# Interface chemistry of a nanobody directed at an ABM domain-containing protein

A protein surface that mixes nonpolar side chains with lysines and polar amides poses a problem of compensation. A binder can gain by covering the nonpolar groups, but each polar group it buries needs a partner to replace the water it loses. The target here, an ABM domain-containing protein from Candidatus Heimdallarchaeota archaeon LC_3, presented such a surface to a 113-residue nanobody. All structures and binding effects described below were computed by a model, and none is an experimental finding.

Target sequence: MVHITISYSVEDYDKWNSTFNFHSETRKKAGCLSATVYVNPDDRNSLNILFEWDSKENFNKFLSNPELKEGMAKSGLTSQPTIKFWDLHKE

Starting nanobody: DVQLVESGGGLVQPGGSLRLSCAASESILALYNMAWYRQGPGEQRELVAVITFFDTTKYADSVKGRFTISRDNAKNMVYLLMSNLRPEDTAVYYCNRENSEPWGQGTQVTVSS

Predicted complex (target, then binder):
Amino acid sequence: MVHITISYSVEDYDKWNSTFNFHSETRKKAGCLSATVYVNPDDRNSLNILFEWDSKENFNKFLSNPELKEGMAKSGLTSQPTIKFWDLHKE
Amino acid sequence: DVQLVESGGGLVQPGGSLRLSCAASESILALYNMAWYRQGPGEQRELVAVITFFDTTKYADSVKGRFTISRDNAKNMVYLLMSNLRPEDTAVYYCNRENSEPWGQGTQVTVSS
Repeated sequence: MVHITISYSVEDYDKWNSTFNFHSETRKKAGCLSATVYVNPDDRNSLNILFEWDSKENFNKFLSNPELKEGMAKSGLTSQPTIKFWDLHKE
Repeated sequence: DVQLVESGGGLVQPGGSLRLSCAASESILALYNMAWYRQGPGEQRELVAVITFFDTTKYADSVKGRFTISRDNAKNMVYLLMSNLRPEDTAVYYCNRENSEPWGQGTQVTVSS
């Protein structure tokens, strides 16, 4: 299991949100376990999405799907995404 | 870490053509602006061409009309097609995520009669 944040800006949150939710089953089928969307309280079009994926391999495989990039562009991204990998802090 | 490996360089005569390739170790490449840079002997690295996340392209004035950047996200590849090469195009060429460390080894292009 890997924890991933993806951050980017969009032109219109509601347009992006509709597209993002439309693809939730596609992400789940590819190995996405959860997705939590955060917005900047001072700018709702600035997003940070926390993902859990079953593996880094499946995440990378999902990124290779050409339909993903096309879907992200159609959802109104205005910036290049920033992707970071995290470990869950546990005792 | 994503590793980028440049290839396709070589010795060519003026007016010749080469296609450079940049292979990525991971699929994340599709989500970044990608660029080719070059560094001649004793010179600073300069931007040659960019292909953006949105698939628009930009070129340095010195190569516009002669070089074409492209990518194949399914293969995790970025290309630079170089045509009508000149001696001043002699350099080590680097593929990169817009001036991001670390840099690869690059691929040498030498244009000489």

Residues were numbered sequentially along each chain, without an antibody numbering scheme. Each candidate introduced mutations into the running best nanobody and was compared with it. The starting design had no reliably placed binding mode.

## Candidate 1: Glu26Arg

This mutation reversed a charge in CDR1, where Glu26 had no assignable partner. Predicted binding was weaker, and the start was retained. The complex remained poorly defined, so no contact could explain the decline.

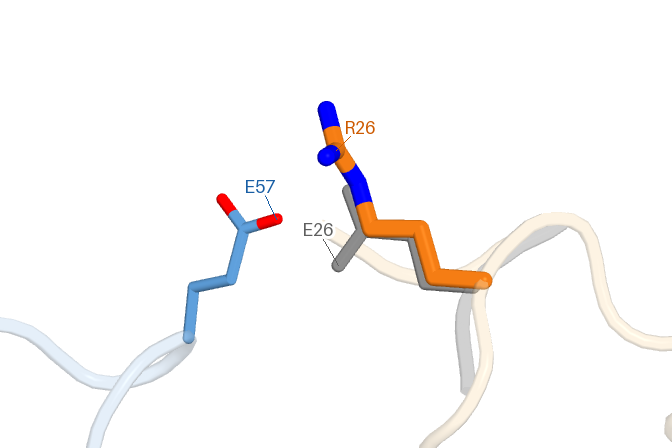
Glu26Arg near target Glu57, with the old binder laid onto the new pose; in the close-ups, old side chains are gray, new ones orange and target residues blue. These views use one predicted model apiece and draw its polar contacts as dashes; a bond that most other predictions lack is treated as absent in the text.

## Candidate 2: Tyr32Phe

Tyr32, also in CDR1 and without known contacts, lost its hydroxyl group. Predicted binding was essentially unchanged, and the mutation was not kept. The nanobody still lacked a settled position, leaving the hydroxyl's role unclear.

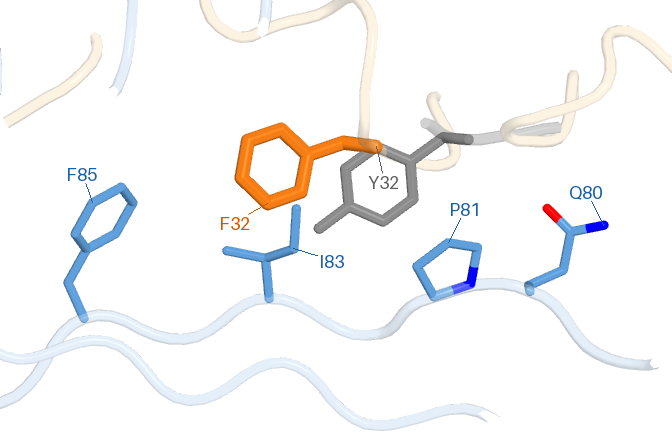
Tyr32Phe with target Gln80, Pro81, Ile83 and Phe85.

## Candidate 3: Glu26Arg + Leu31Ile + Asp55Leu

Two acids, one in CDR1 and one in CDR2, were replaced, and Leu31 became its β-branched isomer. None had an established partner. By the model, this candidate was less likely to bind than the start. It yielded no dependable interface from which to infer a cause.

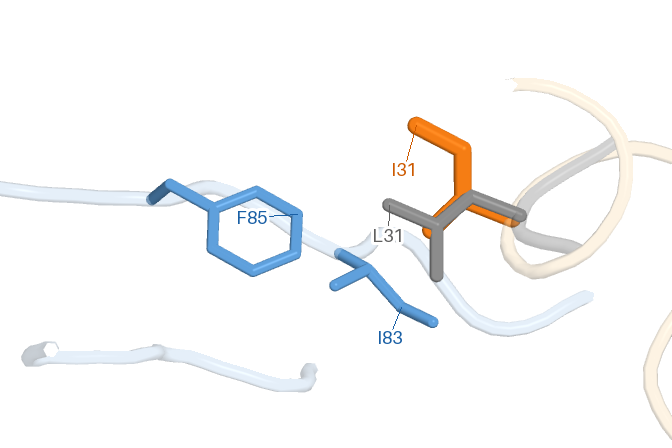
Leu31Ile beside target Ile83 and Phe85, with the old binder laid onto the new pose.

## Candidate 4: Tyr32Gln + Asn33Arg + Phe53Leu

Two aromatic rings were removed and a positive charge added, all at positions whose contacts were undefined. The candidate was predicted to bind more weakly and was set aside. Its placement was too uncertain to implicate any one mutation.

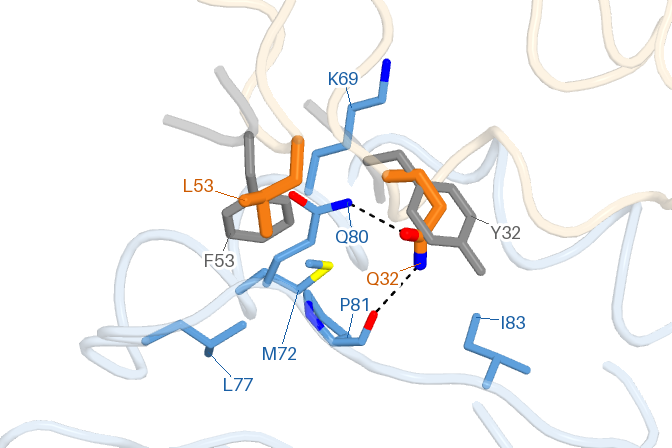
Phe53Leu and Tyr32Gln among target Lys69, Met72, Leu77, Gln80, Pro81 and Ile83.

## Candidate 5: Glu26Ala + Tyr32Gln + Phe53Arg

Glu26 was truncated and the same two rings gave way to polar side chains, again with no known contacts at stake. Predicted binding weakened, so the start remained the running best. No clear complex emerged to explain the result.

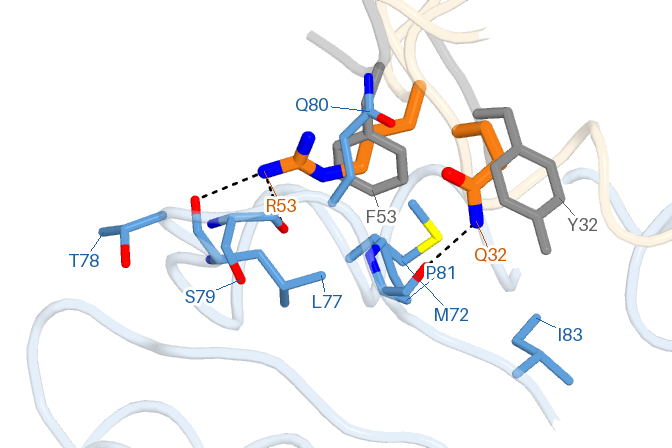
Phe53Arg and Tyr32Gln with target Met72, Leu77 to Pro81, and Ile83.

## Candidate 6: Ile28Tyr

An aromatic ring replaced Ile28, a CDR1 residue with no defined partner. The model made this candidate far more likely to bind, and it became the running best.

A well-defined complex appeared. Tyr28 lay against target Phe59 and the strand residues Ile83 and Phe85, while its backbone hydrogen-bonded to target Asn60. The broad ring probably covered this nonpolar patch as the shorter isoleucine could not, anchoring the surrounding loop.

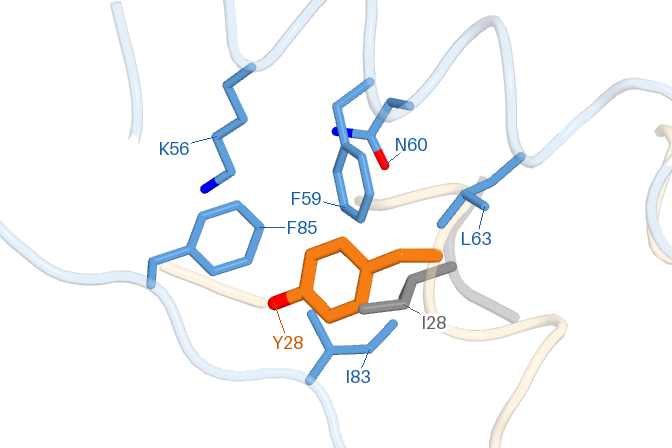
Ile28Tyr among target Lys56, Phe59, Asn60, Leu63, Ile83 and Phe85.

## Candidate 7: Glu26Asp + Tyr28Val + Asn33Thr

Glu26 had formed a salt bridge with target Lys56 and a hydrogen bond with target Asn60. Tyr28 had covered the nonpolar patch, and Asn33 had met target Gln80 through packing and a backbone hydrogen bond. With all three replaced, predicted binding was far weaker, and the candidate was discarded. The defined pose was lost. Removal of the ring was a plausible cause, though the shorter acid or the threonine may have contributed.

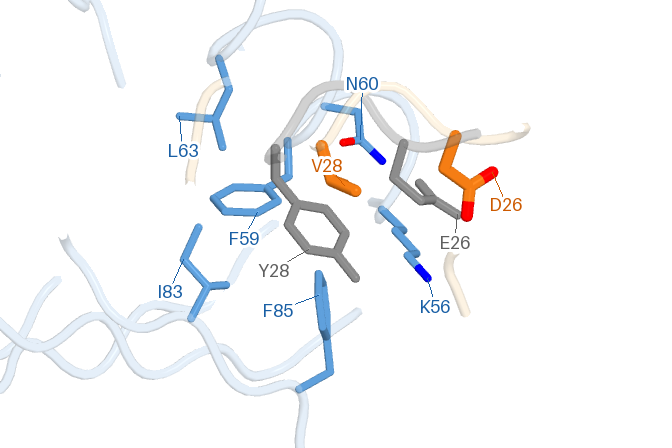
Tyr28Val and Glu26Asp laid onto the earlier design's pose, with target Lys56, Phe59, Asn60, Ile83 and Phe85.

## Candidate 8: Asn33Asp + Phe54Trp + Asp55Glu

Asn33 had contacted target Gln80, Phe54 had rested on the target loop from Leu77 to Ser79, and Asp55 had paired with target Lys69. This candidate was predicted to bind much more weakly and was not retained. No reliable interface survived. A new charge or the longer CDR2 side chains might have disturbed the fit, but their effects could not be separated.

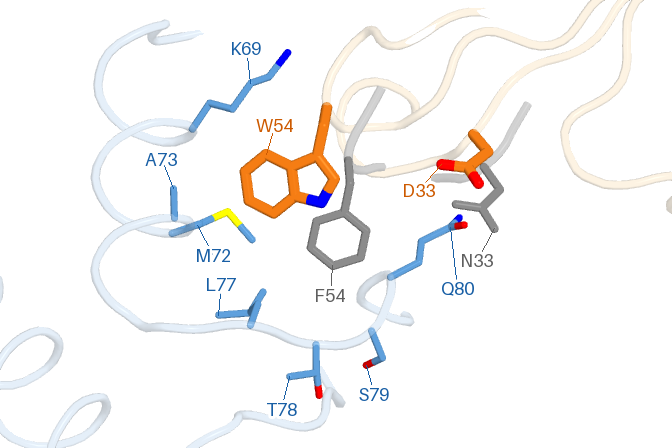
Phe54Trp and Asn33Asp with target Lys69, Met72, Ala73 and Leu77 to Gln80.

## Candidate 9: Glu26Arg + Ser27Gly + Tyr32His

Glu26 had paired with target Lys56, and Ser27 had touched target Asn60 and Ser64. Tyr32 had packed against target Gln80 and Ile83, hydrogen-bonding to the latter's backbone. Binding became far less likely, by the model, and the running best stood. The nanobody could no longer be placed with confidence. Arginine may have repelled the target lysine, and glycine may have loosened the loop.

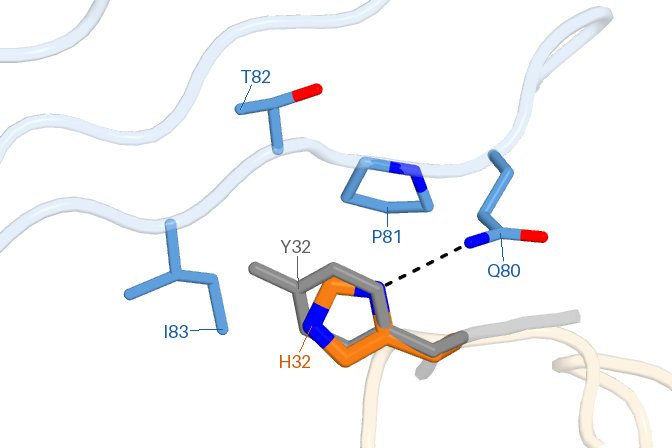
Tyr32His beside target Gln80, Pro81, Thr82 and Ile83.

## Candidate 10: Asn33Gly + Phe53Tyr + Asp55Trp

Asn33 had engaged target Gln80 and Asp55 target Lys69. Phe53 had covered target Leu77, Gln80 and Pro81, with its backbone hydrogen-bonded to that same lysine. Predicted binding fell sharply, and the mutations were dropped. The binding mode became uncertain, perhaps because tryptophan could not sustain the salt bridge, although no mutation was tested alone.

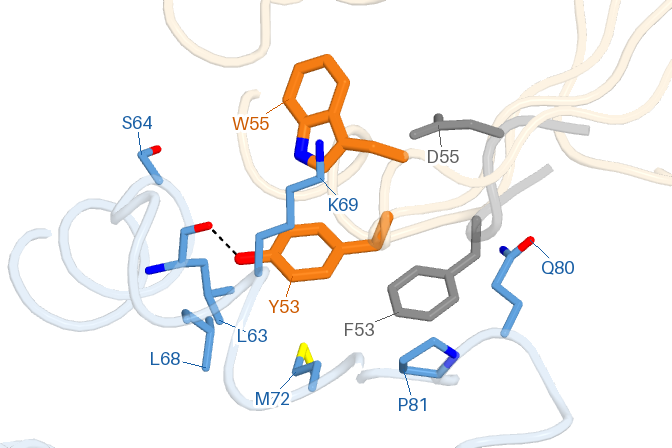
Phe53Tyr and Asp55Trp with target Leu63, Leu68, Lys69, Met72, Gln80 and Pro81.

## Candidate 11: Ser27His + Phe53Tyr + Phe54Ile

Ser27 had touched target Asn60 and Ser64, with a backbone hydrogen bond to the former, while the two phenylalanines had lain along the target's Leu77 to Pro81 loop. Predicted binding was stronger, and all three mutations were carried forward.

His27 packed against target Asn60, although the hydrogen bonds to that residue from binder positions 26, 27 and 28 disappeared. Tyr53 kept its predecessor's contacts and added target Met72 and Ser79. Ile54 faced the target helix at Met72 and Ala73. Better coverage of this nonpolar helical surface may have outweighed the lost bonds, but the credit belonged to the set.

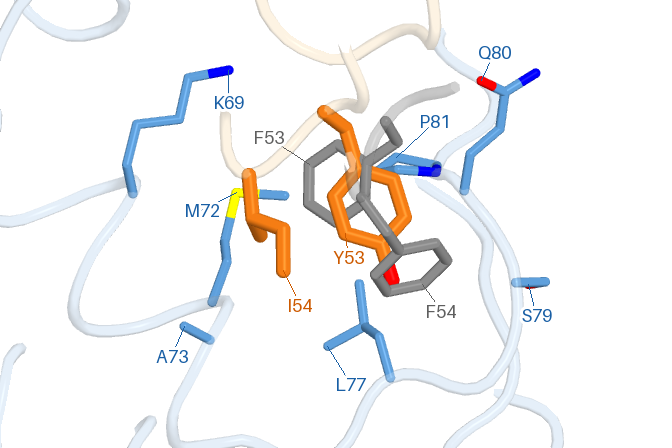
Phe53Tyr and Phe54Ile among target Lys69, Met72, Ala73, Leu77, Ser79, Gln80 and Pro81.

## Candidate 12: Tyr32Leu

Tyr32 had packed against target Gln80, Thr82 and Ile83 and hydrogen-bonded to the Ile83 backbone. The leucine variant was predicted to bind far more weakly and was rejected. It had no well-defined pose. In this background, with tyrosine at binder position 53, the interface apparently depended on the ring or hydroxyl of Tyr32.

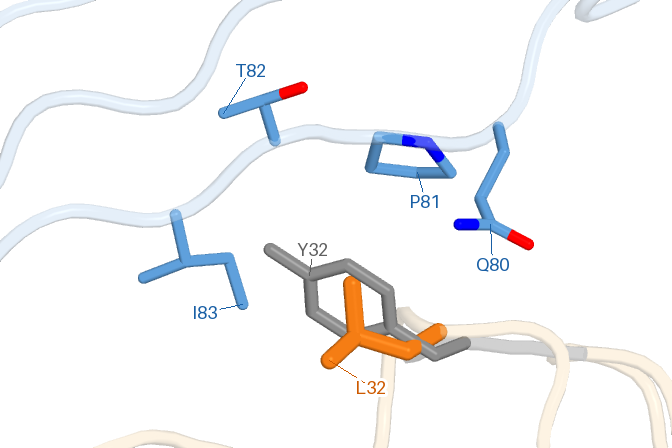
Tyr32Leu next to target Gln80, Pro81, Thr82 and Ile83.

## Candidate 13: Leu29Ile + Tyr53Arg + Ser100Ala

Neither Leu29 in CDR1 nor Ser100 in CDR3 had touched the target consistently, whereas Tyr53 had spanned target Met72 and the adjoining loop. By the model, the candidate was much less likely to bind, so candidate 11 remained the running best.

Arg53 packed against target Met72 and Leu77 and hydrogen-bonded to target Gln80 and the Ser79 backbone. The backbone bonds from binder positions 30 and 53 to target Lys69 were lost, as was the bond from Tyr32 to target Ile83. Arg53 may have favored an arrangement unsuited to Tyr32, though an indirect effect of the other mutations remained possible.

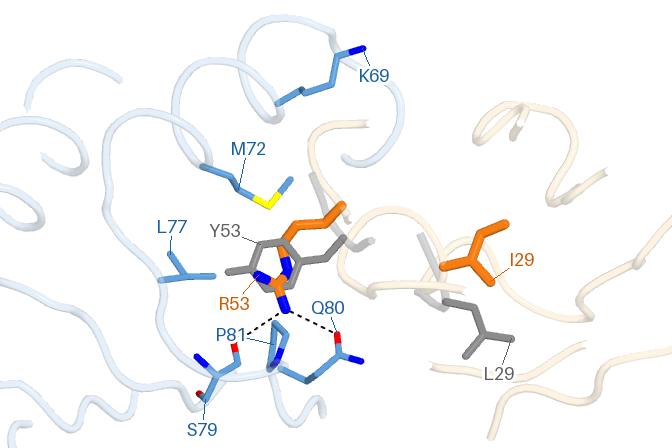
Tyr53Arg and Leu29Ile with target Lys69, Met72, Leu77, Ser79, Gln80 and Pro81.

## Candidate 14: Glu26Asp + Leu31Trp + Tyr53Asn

Glu26 had paired with target Lys56, Leu31 had sat among target Leu63, Met72, Pro81 and Ile83, and Tyr53 had covered the neighboring loop. Predicted binding was much weaker, leaving the running best in place. No dependable complex formed. Tryptophan may have overfilled the leucine's site, while aspartate and asparagine may have lacked reach.

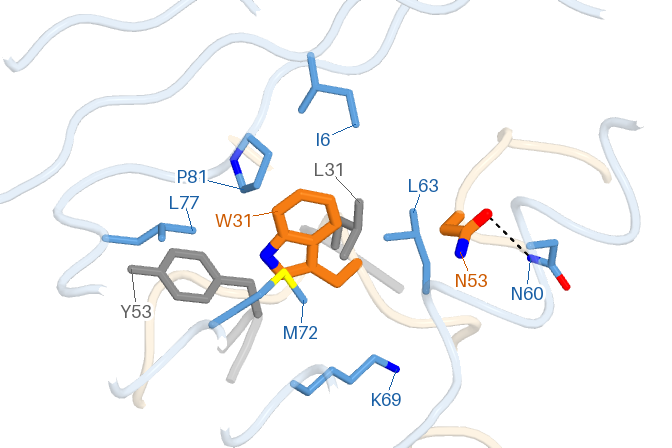
Leu31Trp and Tyr53Asn among target Ile6, Leu63, Lys69, Met72, Leu77 and Pro81.

## Candidate 15: Tyr32Leu + Tyr53Arg + Thr56Lys

The two tyrosines had both touched target Gln80, with Tyr32 extending to target Ile83 and Tyr53 to target Met72. Thr56 in CDR2 had no steady partner. Predicted binding was about the same, and the candidate was not adopted.

Leu32 only grazed the target, Lys56 of the binder made no lasting contact, and Arg53 again hydrogen-bonded to target Ser79 and Gln80. An unfavorable approach between binder Arg71 and target Lys69 also disappeared. Since Tyr32Leu alone had been so costly, the accompanying mutations seemed to compensate, most plausibly through Arg53.

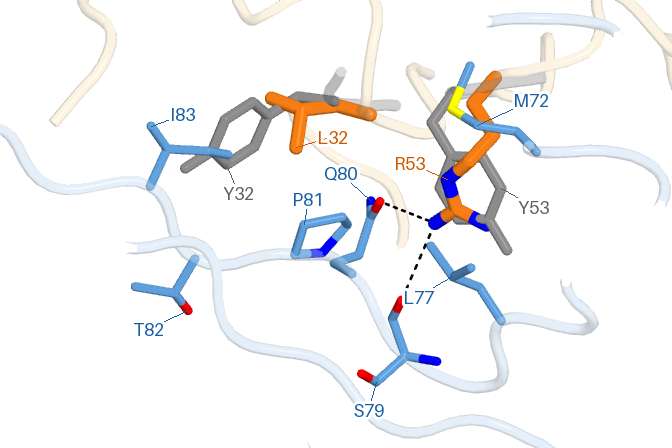
Tyr53Arg and Tyr32Leu with target Met72, Leu77 and Ser79 to Ile83.

## Candidate 16: Ile54Leu

Ile54, which had rested on target Met72 and Ala73, was exchanged for its isomer. The model predicted far weaker binding, and isoleucine was kept. The pose became unreliable. Side-chain shape may have mattered, but phenylalanine had served here in an earlier background, and the contacts did not explain so large a loss.

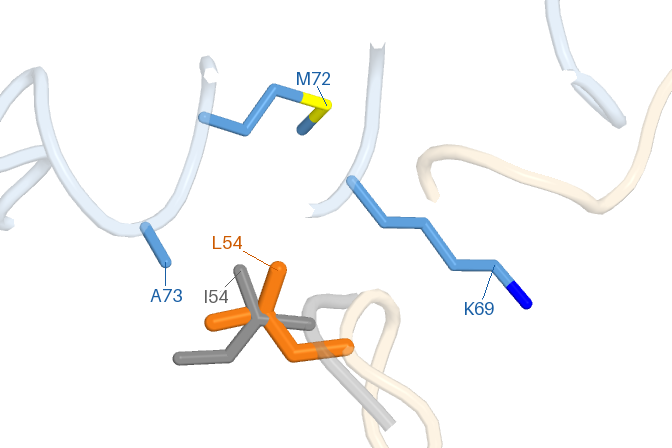
Ile54Leu beside target Lys69, Met72 and Ala73.

## Candidate 17: Leu29Ile + Tyr32Leu + Tyr53Arg

Leu29 had lacked a steady contact, Tyr32 had bonded to the backbone of target Ile83, and Tyr53 had lain across target Met72 and the loop. This combination was predicted to bind more tightly and became the running best.

Leu32 packed against target Pro81. Arg53 covered target Met72 and Leu77 while hydrogen-bonding to target Gln80 and the Ser79 backbone. Binder Ala30, Leu31 and Ile54 gained contacts with target Leu63, Leu68 and Lys69, respectively. The backbone bonds to target Lys69 were lost, but binder Arg71 no longer lay close to its like charge.

Together with candidates 12, 13 and 15, this suggested that Leu32 and Arg53 worked as a pair. Ile29 made no steady contact, so any contribution from it was probably indirect.

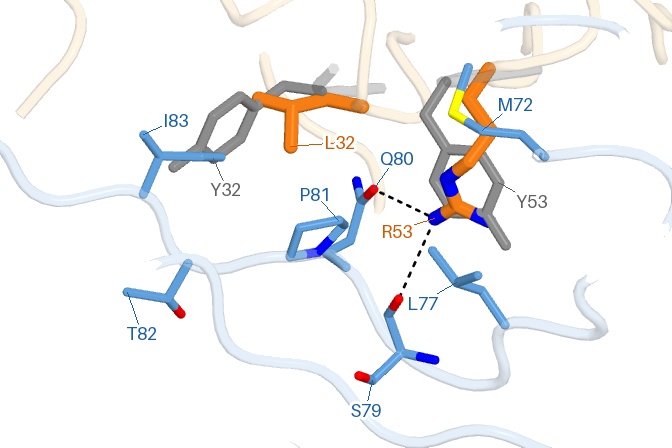
Tyr53Arg and Tyr32Leu alongside target Met72, Leu77, Ser79, Gln80, Pro81 and Ile83.

## Candidate 18: Tyr28Arg + Asp55Ser + Glu98Thr

Tyr28 had covered target Ile83 and Phe85, Asp55 had formed a salt bridge with target Lys69, and Glu98 in CDR3 had brushed target Gln80. The candidate was far less likely to bind, by the model, and was discarded. Its placement was uncertain. Putting a charge on the nonpolar patch and removing the salt bridge were both plausible causes.

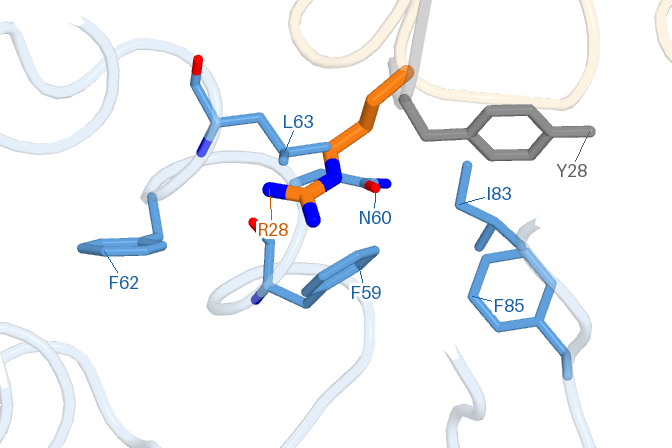
Tyr28Arg laid onto the earlier design's pose, with target Phe59, Asn60, Phe62, Leu63, Ile83 and Phe85.

## Candidate 19: Tyr28Gln

Here only Tyr28, the partner of target Ile83 and Phe85, was changed. Predicted binding was far weaker, and tyrosine was retained. Gln28 touched target Asn60 and Leu63 instead, and binder Leu31 gained contacts with target Ile6 and Pro81. These evidently did not replace the ring's packing, consistent with the poorer predictions for isoleucine, valine and arginine at this position.

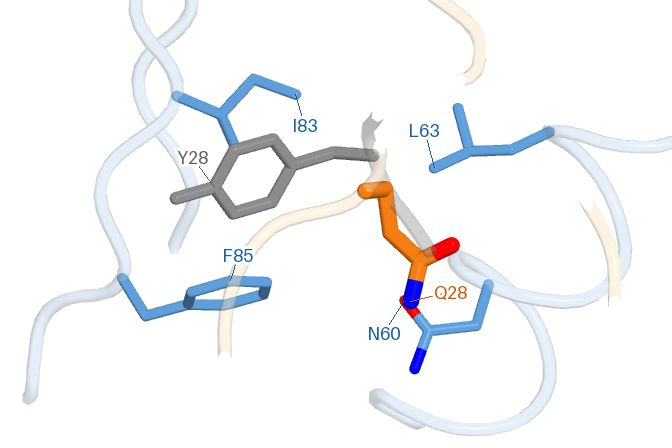
Tyr28Gln with target Asn60, Leu63, Ile83 and Phe85.

## The final design and the requirements of the site

Candidate 17 was the best overall. It differed from the start by Ser27His + Ile28Tyr + Leu29Ile + Tyr32Leu + Phe53Arg + Phe54Ile, and had a confidently modelled interface and far stronger predicted binding.

Final nanobody: DVQLVESGGGLVQPGGSLRLSCAASEHYIALLNMAWYRQGPGEQRELVAVITRIDTTKYADSVKGRFTISRDNAKNMVYLLMSNLRPEDTAVYYCNRENSEPWGQGTQVTVSS

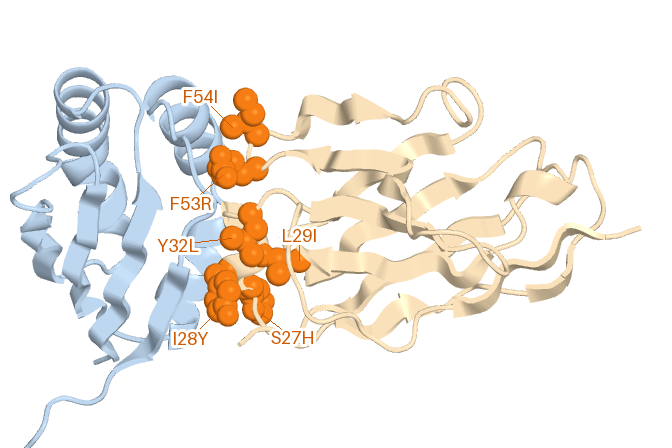
The final complex, with the target in pale blue, the binder in pale orange and side chains that differ from the start as orange spheres.

The predictions favored an interface carried by CDR1 and CDR2. The clearest preference was for tyrosine at binder position 28, over target Ile83 and Phe85. Leu31 supplied aliphatic packing against target Leu63, Leu68, Met72 and Ile83, and Ile54 against target Met72 and Ala73. Leucine at position 32 was favored only alongside Arg53, whose long side chain could cover nonpolar residues and still hydrogen-bond to the target loop. Binder Glu26 and Asp55 matched target Lys56 and Lys69, while His27 and Asn33 met target Asn60 and Gln80.

The predictions disfavored aliphatic or nonaromatic polar residues at position 28, leucine at 54, and introducing either member of the Leu32 and Arg53 pair without the other. Every candidate that altered Glu26, Leu31, Asn33 or Asp55 was also predicted to bind more weakly. Most of those carried several mutations, so the case for preserving each of these residues was suggestive rather than firm.